Mutating a minibinder against a Curtissbacteria methyltransferase

Our target was a methyltransferase from Candidatus Curtissbacteria, possibly a single domain of it: MTPADRVIAEIEQNQAKTYLPIIGPEKGQVLVKMVKLVRPKLVVEVGTLVGYSALLIAKHLPDAGRVVTFEIDREVAKIAKKNIEIAGFSHKIDLIVGDAKKTLGRIGKQVDLLFLDAAKEEYLAYLKLVEPLLRKKAVVVADNVKIFADDVSDFLEYVRYSGKYNSEVFDFGQDAVEVSIKL

Our starting binder was: MRFEKLPFGEMSDEELRRVFSEIMEDLRELEEEIETAPKVKGHLKTLRQFEEVLGRLSVVVWGNPDLEELLKEAGELFKKAMSVYLEKRAQE

Co-folded model of the target and the binder:
């Protein structure tokens, strides 16, 4: 079992034992599937928390692939950085601490996959900031689109009905993940 | 909300126990408010604030078994309040 597998399993055990708002192993399979299909050179994640999804993405990246992940809370970012280091993925995951609306400009490169899992009311704003960098057929994955549907309604309307994306929902009962492919 | 600006990482275990007690009481009250309200529009914002606060606490209490147990209890109350909200919203 790799160091990354051990860290991922430990985070999942912590969620099962107590409370931790990660995407989790079930919904996380949608994210894994998209990473495998897209084979991204660059993934952008908004909302690092303890690093669970960043590790899950990095584990399935092609050799040259990278993750840039954004976390606003400095204390939370310290935990994520430690997890990334223990997992052995410091060379594949760049963690940027700060407000994503101010720091997303540091990307500077074409984005193949965008994962949204931070402030729900800001999903559309985050998408709009990254959208000029999204390649044709890039994938946007958004967590919590059922449980917080009212908060993400502008984002859902945009990806479903603007004509700019082909969008699909993966429903898990109490929550869902939206997957949107840029046309 | 009254927990948002608290410096959890600087608080003693006893102070954190008090915070958890207050969070759990507030979550029980929120569940009742959702249950009795004619509509549930304002309640999602409050639930989102509790989710954020519990997420911050999950980092702070990491590796402390006694406080992790309180986080579990608060998390169960949060999940119950969210479930009541979702069921009521589905009826609207």
């Amino acid at each position: 079992m790799t160091p990354a597998d051990r860290v991922i399993a430990e985070i999942e055990q912590n969620q099962a034992k107590t409370y931790l708002p990660i995407i989790g192993p079930e919904k996380g399979q949608v994210l894994v599937k998209m990473v495998k299909l897209v084979r991204p050179k660059l993934v952008v994640e908004v909302g690092t928390l303890v690093g669970y999804s960043a590790l899950l993405i990095a584990k399935h990246l092609p050799d040259a692939g990278r993750v840039v992940t954004f976390e606003i809370d400095r204390e939370v970012a310290k935990i994520a950085k430690k997890n990334i280091e223990i997992a052995g993925f410091s060379h594949k995951i760049d963690l940027i601490v700060g407000d994503a609306k101010k720091t997303l400009g540091r990307i500077g490169k074409q984005v193949d996959l965008l994962f949204l899992d931070a402030a729900k009311e800001e999903y559309l704003a985050y998408l709009k900031l990254v959208e000029p960098l999204l390649r044709k057929k890039a994938v946007v994955v958004a967590d919590n689109v059922k449980i917080f549907a009212d908060d993400v309604s502008d984002f859902l309307e945009y990806v479903r009905y603007s004509g700019k994306y082909n969008s699909e929902v993966f429903d898990f009962g109490q929550d869902a993940v939206e997957v949107s492919i840029k046309l | 909300m009254r927990f948002e600006k608290l410096p959890f990482g600087e608080m003693s275990d006893e102070e954190l126990r008090r915070v958890f007690s207050e969070i759990m009481e507030d979550l029980r009250e929120l569940e009742e408010e959702i249950e009795t309200a004619p509509k549930v529009k304002g309640h999602l914002k409050t639930l989102r604030q509790f989710e954020e606060v519990l997420g911050r606490l999950s980092v702070v209490v990491w590796g402390n078994p006694d406080l992790e147990e309180l986080l579990k209890e608060a998390g169960e109350l949060f999940k119950k309040a969210m479930s009541v909200y979702l069921e009521k919203r589905a009826q609207e």

Every structure and outcome here was computed rather than measured, with effects judged by comparing predicted interfaces.

We began with E51R+S58T, a variant predicted to bind worse. On the binder's second helix, E51 had rested against target F148, while S58 grazed the target's Y19, L20 and P21. The mutant could not be placed reliably, so its contacts offered no explanation. The starting sequence remained our working design.

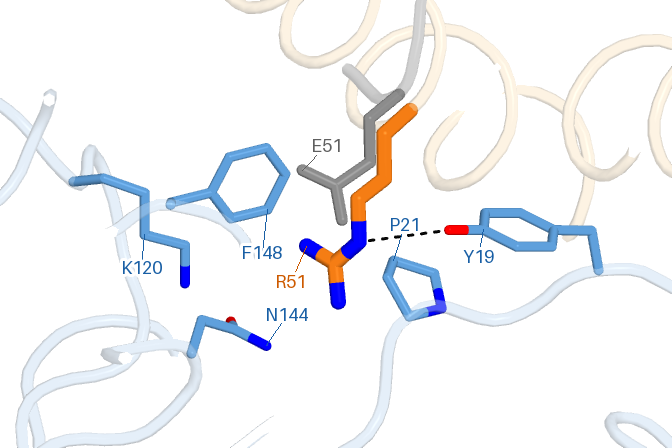
Binder mutation E51R near target Y19, N144 and F148, with the old side chain gray, the new one orange and target residues blue. Only one of the repeated predictions is pictured each time, with dashes for its possible hydrogen bonds; only those that persist from model to model count as bonds in the text.

Per the model, G55R+V59I+F78K probably impaired recognition severely. Binder G55 had sat near target P21, V59 against target V76 and I79, and F78 against target Y19. No dependable complex emerged, but two new charges beside largely nonpolar surfaces may have been costly.

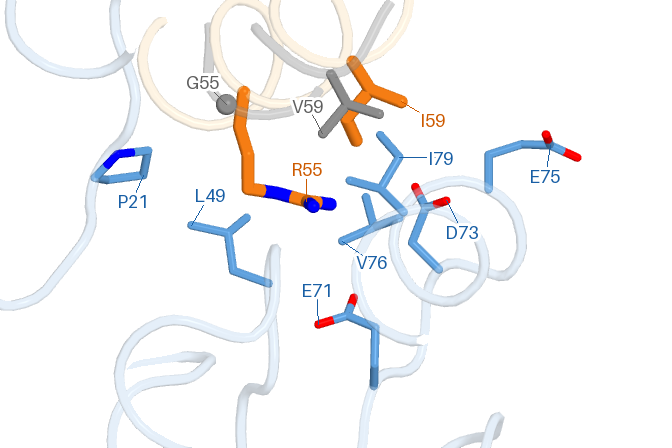
Binder mutations V59I and G55R with target P21, L49, V76 and I79.

Swapping in F78Y+M82R gave a much stronger predicted binder, our new working design. On the binder's third helix, Y78 still lay against target Y19, adding a hydroxyl to the ring. R82 kept methionine's contact with target I147 but not F148, and binder E68 and K72 lost backbone hydrogen bonds to target T18. These contacts did not readily explain the gain.

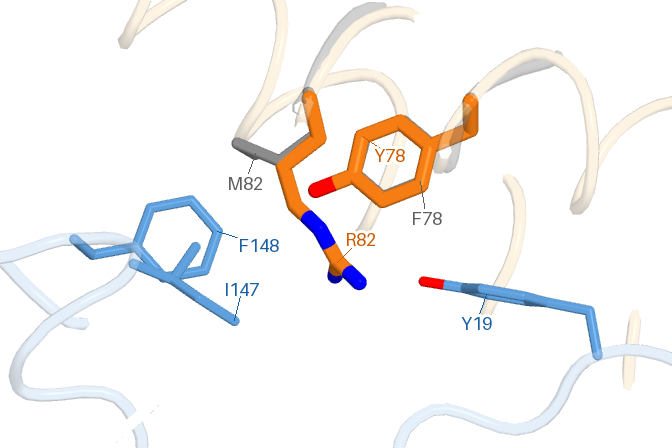
Binder mutations M82R and F78Y with target Y19, I147 and F148.

The G55I+R82M variant was predicted to bind far worse and was dropped. Binder I55 pressed on target P21, which glycine had only brushed, and M82 regained target F148. Meanwhile, binder E51 lost target F148 and W62 lost target I11, so the added bulk may have shifted the binder.

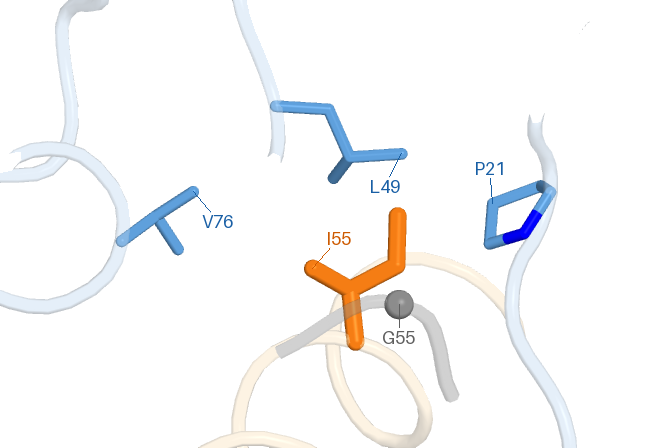
Binder mutation G55I with target P21, L49 and V76.

According to the model, E51D+Y78W+R89K probably weakened recognition greatly. The shorter D51 hydrogen-bonded to target Y19 but left P21, and the bulkier W78 merely skimmed Y19. K89 lost arginine's salt bridge to target D150, so keeping the positive charge had not preserved that pairing.

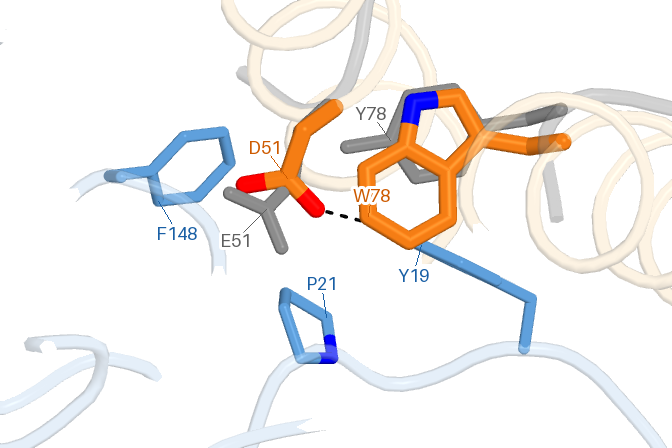
Binder mutations E51D and Y78W with target Y19, P21 and F148.

Introducing V59L+E68I+K72R left a much weaker predicted binder. Binder V59 had fitted against V76 and I79 on a target helix, while E68 and K72 leaned on target T18. Two of these mutations were chemically conservative, yet the model found no convincing arrangement, leaving the cause open.

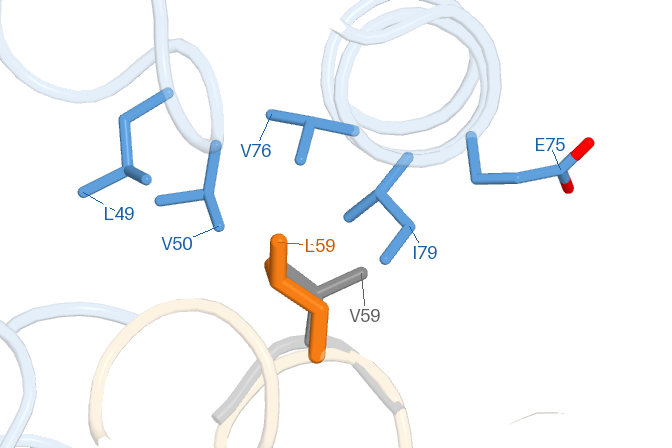
Binder mutation V59L with target V50, V76 and I79.

The E68R+K72E+Y78R design was discarded, with far worse computed binding. It reversed two charges beside target T18 and removed the ring facing target Y19. Its placement was uncertain, although losing aromatic packing was a plausible cost, as with F78K earlier.

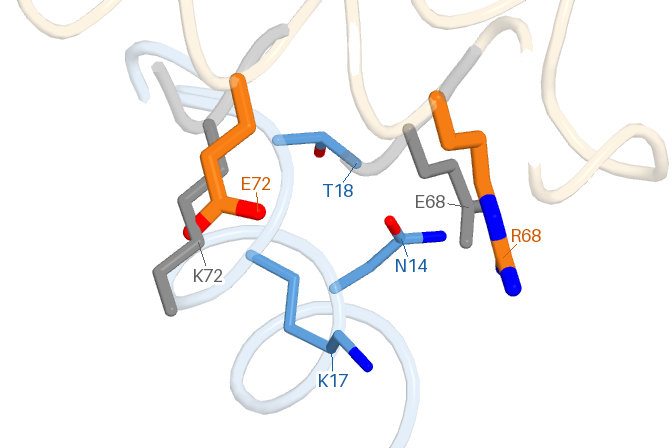
Binder mutations E68R and K72E with target N14, K17 and T18.

The model suggested that E51R+K79E+R82M badly impaired recognition. In the working design, E51 had met target P21 and F148, K79 target Y19, and R82 target I147. With no trustworthy structure for the mutant, the damage could not be traced to any one site.

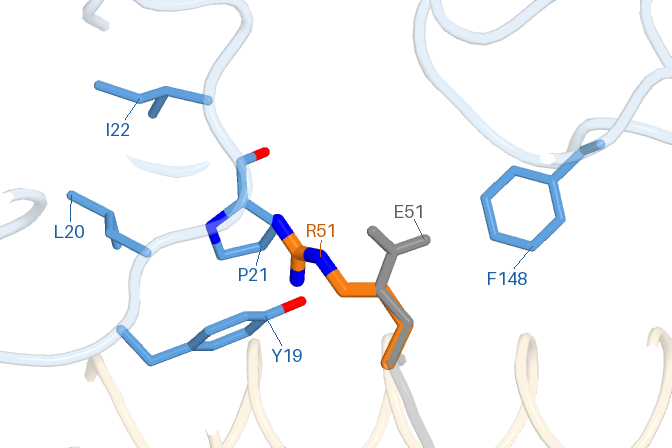
Binder mutation E51R, overlaid on the working design's pose, with target Y19, P21 and F148.

Swapping in E4M+E51R+S58A made a stronger predicted binder, and all three mutations were carried forward. R51 kept glutamate's contacts with target P21 and F148 and added a hydrogen bond to N144, perhaps offsetting its closeness to the target's positive K120. A58, like serine, only grazed target Y19 and L20, and binder loop position 4 made no lasting contact before or after. E51R had also appeared in two losing designs, so its companions seemed to matter.

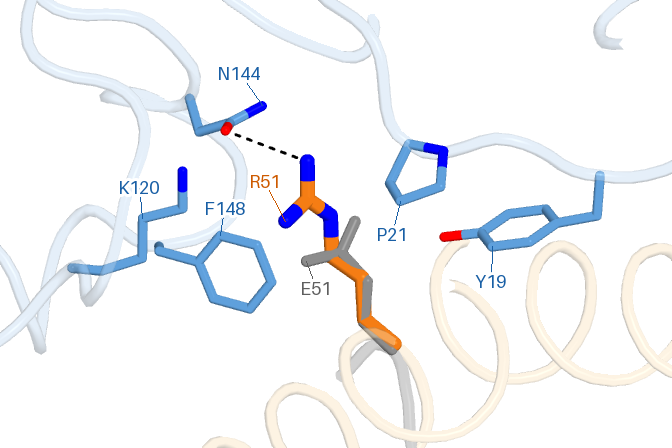
Binder mutation E51R with target P21, K120, N144 and F148.

The E35K+E68Q+K79E variant was expected to bind worse and was set aside. Position 35, on the binder's first helix, stayed off the interface. Q68 traded packing on target T18 for a backbone hydrogen bond, while E79 largely let go of target Y19. Lysine's longer hydrocarbon stem may have suited that ring better.

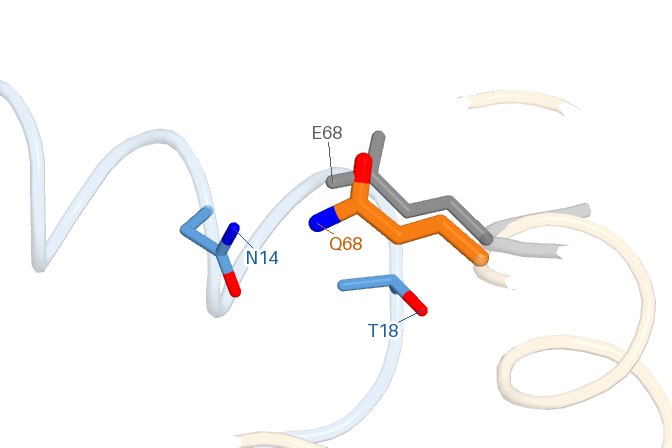
Binder mutation E68Q with target N14 and T18.

Per the model, S21G+R82M probably impaired recognition. Binder position 21 had no stable target contact either way, and M82 still touched target I147. However, R51 lost its hydrogen bond to target N144, and binder K41 and L44 lost contact with target D150 and D151, respectively. This hinted that R82 helped seat the binder, though glycine could also have loosened the first helix.

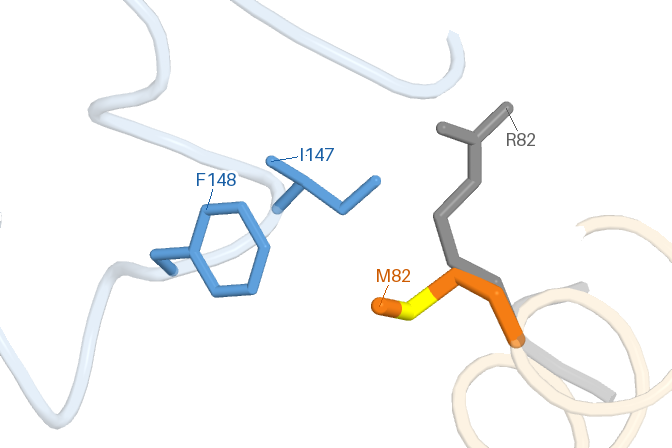
Binder mutation R82M with target I147 and F148.

With R48I+G55I+V59W, the binder was predicted to be much weaker. R48 had formed salt bridges with target E121 and D151, which isoleucine could not supply. The other mutations added bulk facing target P21, V76 and I79. Crowding was possible, but the modelled complex was too uncertain to confirm it.

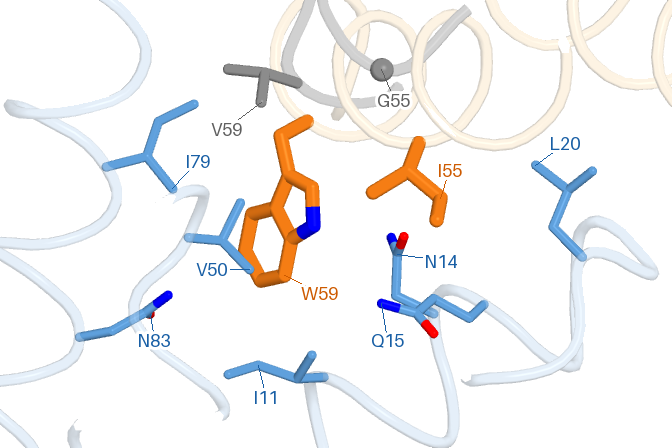
Binder mutations V59W and G55I with target N14, L20, V50 and I79.

The L86I+R89L variant was rejected for far worse predicted binding. Late in the binder's third helix, position 86 moved from target I147 to Q174, and L89 gave up the salt bridge to target D150. Binder K41 and Y85 lost D150 too, suggesting that a whole polar network had come apart.

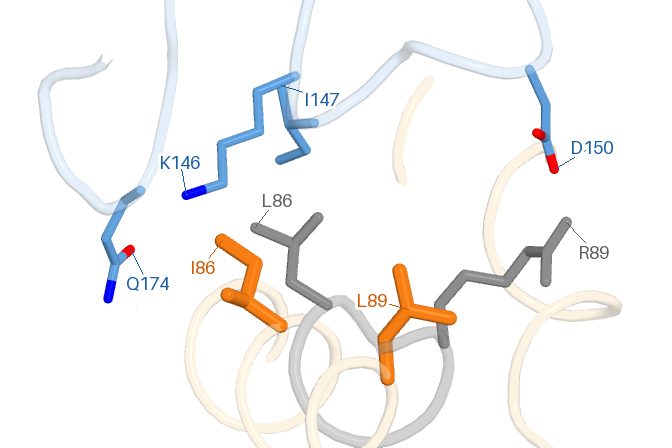
Binder mutations L86I and R89L with target I147, D150 and Q174.

By the model's estimate, R48G+L54V+L71A probably reduced recognition. G48 forfeited the salt bridges to target E121 and D151. V54 still reached target Y19, but A71 no longer did, and binder E68 and K72 slipped off target T18. New contacts between R51 and target Y19 apparently did not compensate.

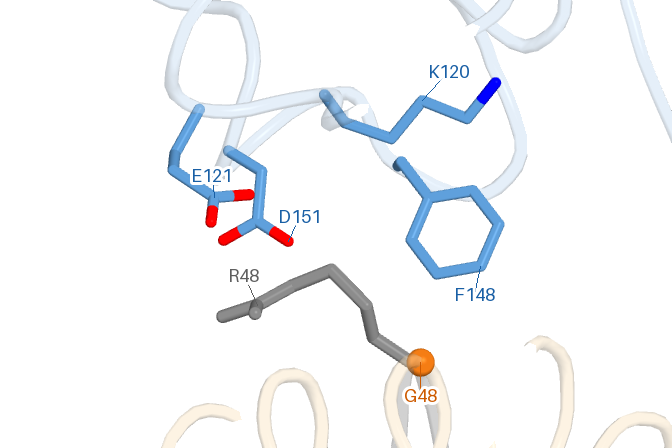
Binder mutation R48G with target K120, E121, F148 and D151.

Substituting R56M+L71V+S83G left a much weaker predicted binder. V71 kept leucine's contacts with target T18 and Y19, but M56 lost a salt bridge to target D73, and G83 lost a hydrogen bond to target Q174. Those polar losses, perhaps with glycine's cost to the helix, seemed the likelier explanation.

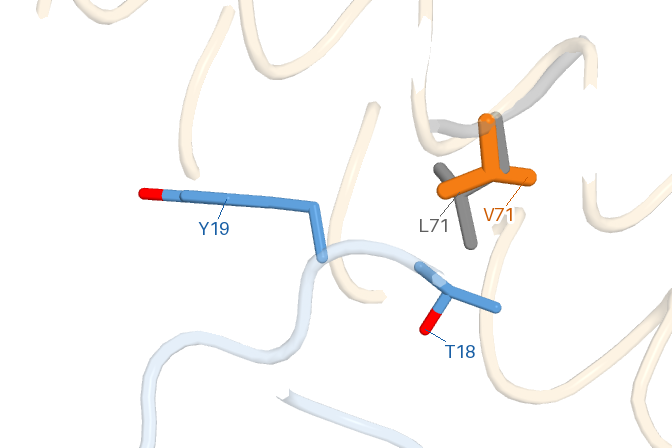
Binder mutation L71V with target T18 and Y19.

The L44S+A58V+K72M design was computed to bind worse and was dropped. S44 hydrogen-bonded to target D151 but gave up leucine's packing on F148. V58 pressed closer to target L20, and M72 added target A16 to its K17 and T18 contacts. Binder W62 shifted from the target's I11 and N14 toward its V50 and I79, so the new contacts may have displaced more useful ones.

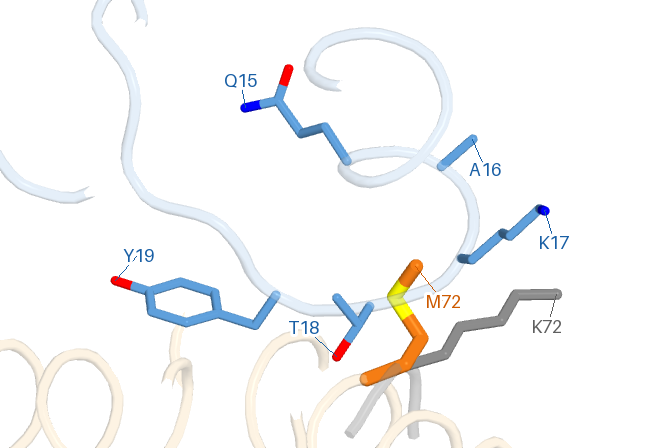
Binder mutation K72M with target A16, K17 and T18.

The best design overall carried E4M+E51R+S58A+F78Y+M82R and was predicted to bind far better than the start, with a confidently modelled interface. Its sequence was: MRFMKLPFGEMSDEELRRVFSEIMEDLRELEEEIETAPKVKGHLKTLRQFREVLGRLAVVVWGNPDLEELLKEAGELYKKARSVYLEKRAQE

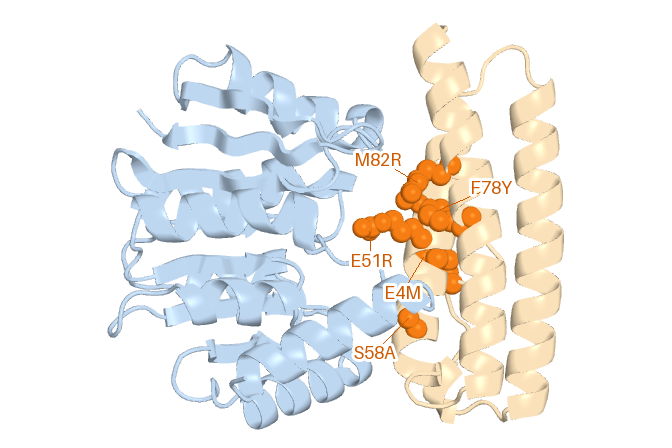
The whole final complex, with the target pale blue, the binder pale orange and side chains that differ from the start as orange spheres.

So what did this target want? The predictions favored nonpolar packing around its loops. Target Y19 was surrounded by binder L54, L71, Y78 and the stem of K79, target F148 by L44, R48 and R51, and target I147 by R82 and L86. Binder V59 covered target V76 and I79, while W62 covered target I11, N14 and L20.

They also favored arginines facing the target's acids: R48 for E121 and D151, R56 for D73, and R89 for D150. Hydrogen bonds from binder R51, S83 and Y85 reached target N144, Q174 and D150, respectively.

The changes to avoid, by these predictions, were removing those salt bridges, enlarging binder positions 55, 58 or 59, putting a positive charge at 78 or a negative one at 79, and returning 82 to methionine. Because every design combined mutations, each of these preferences remained an inference.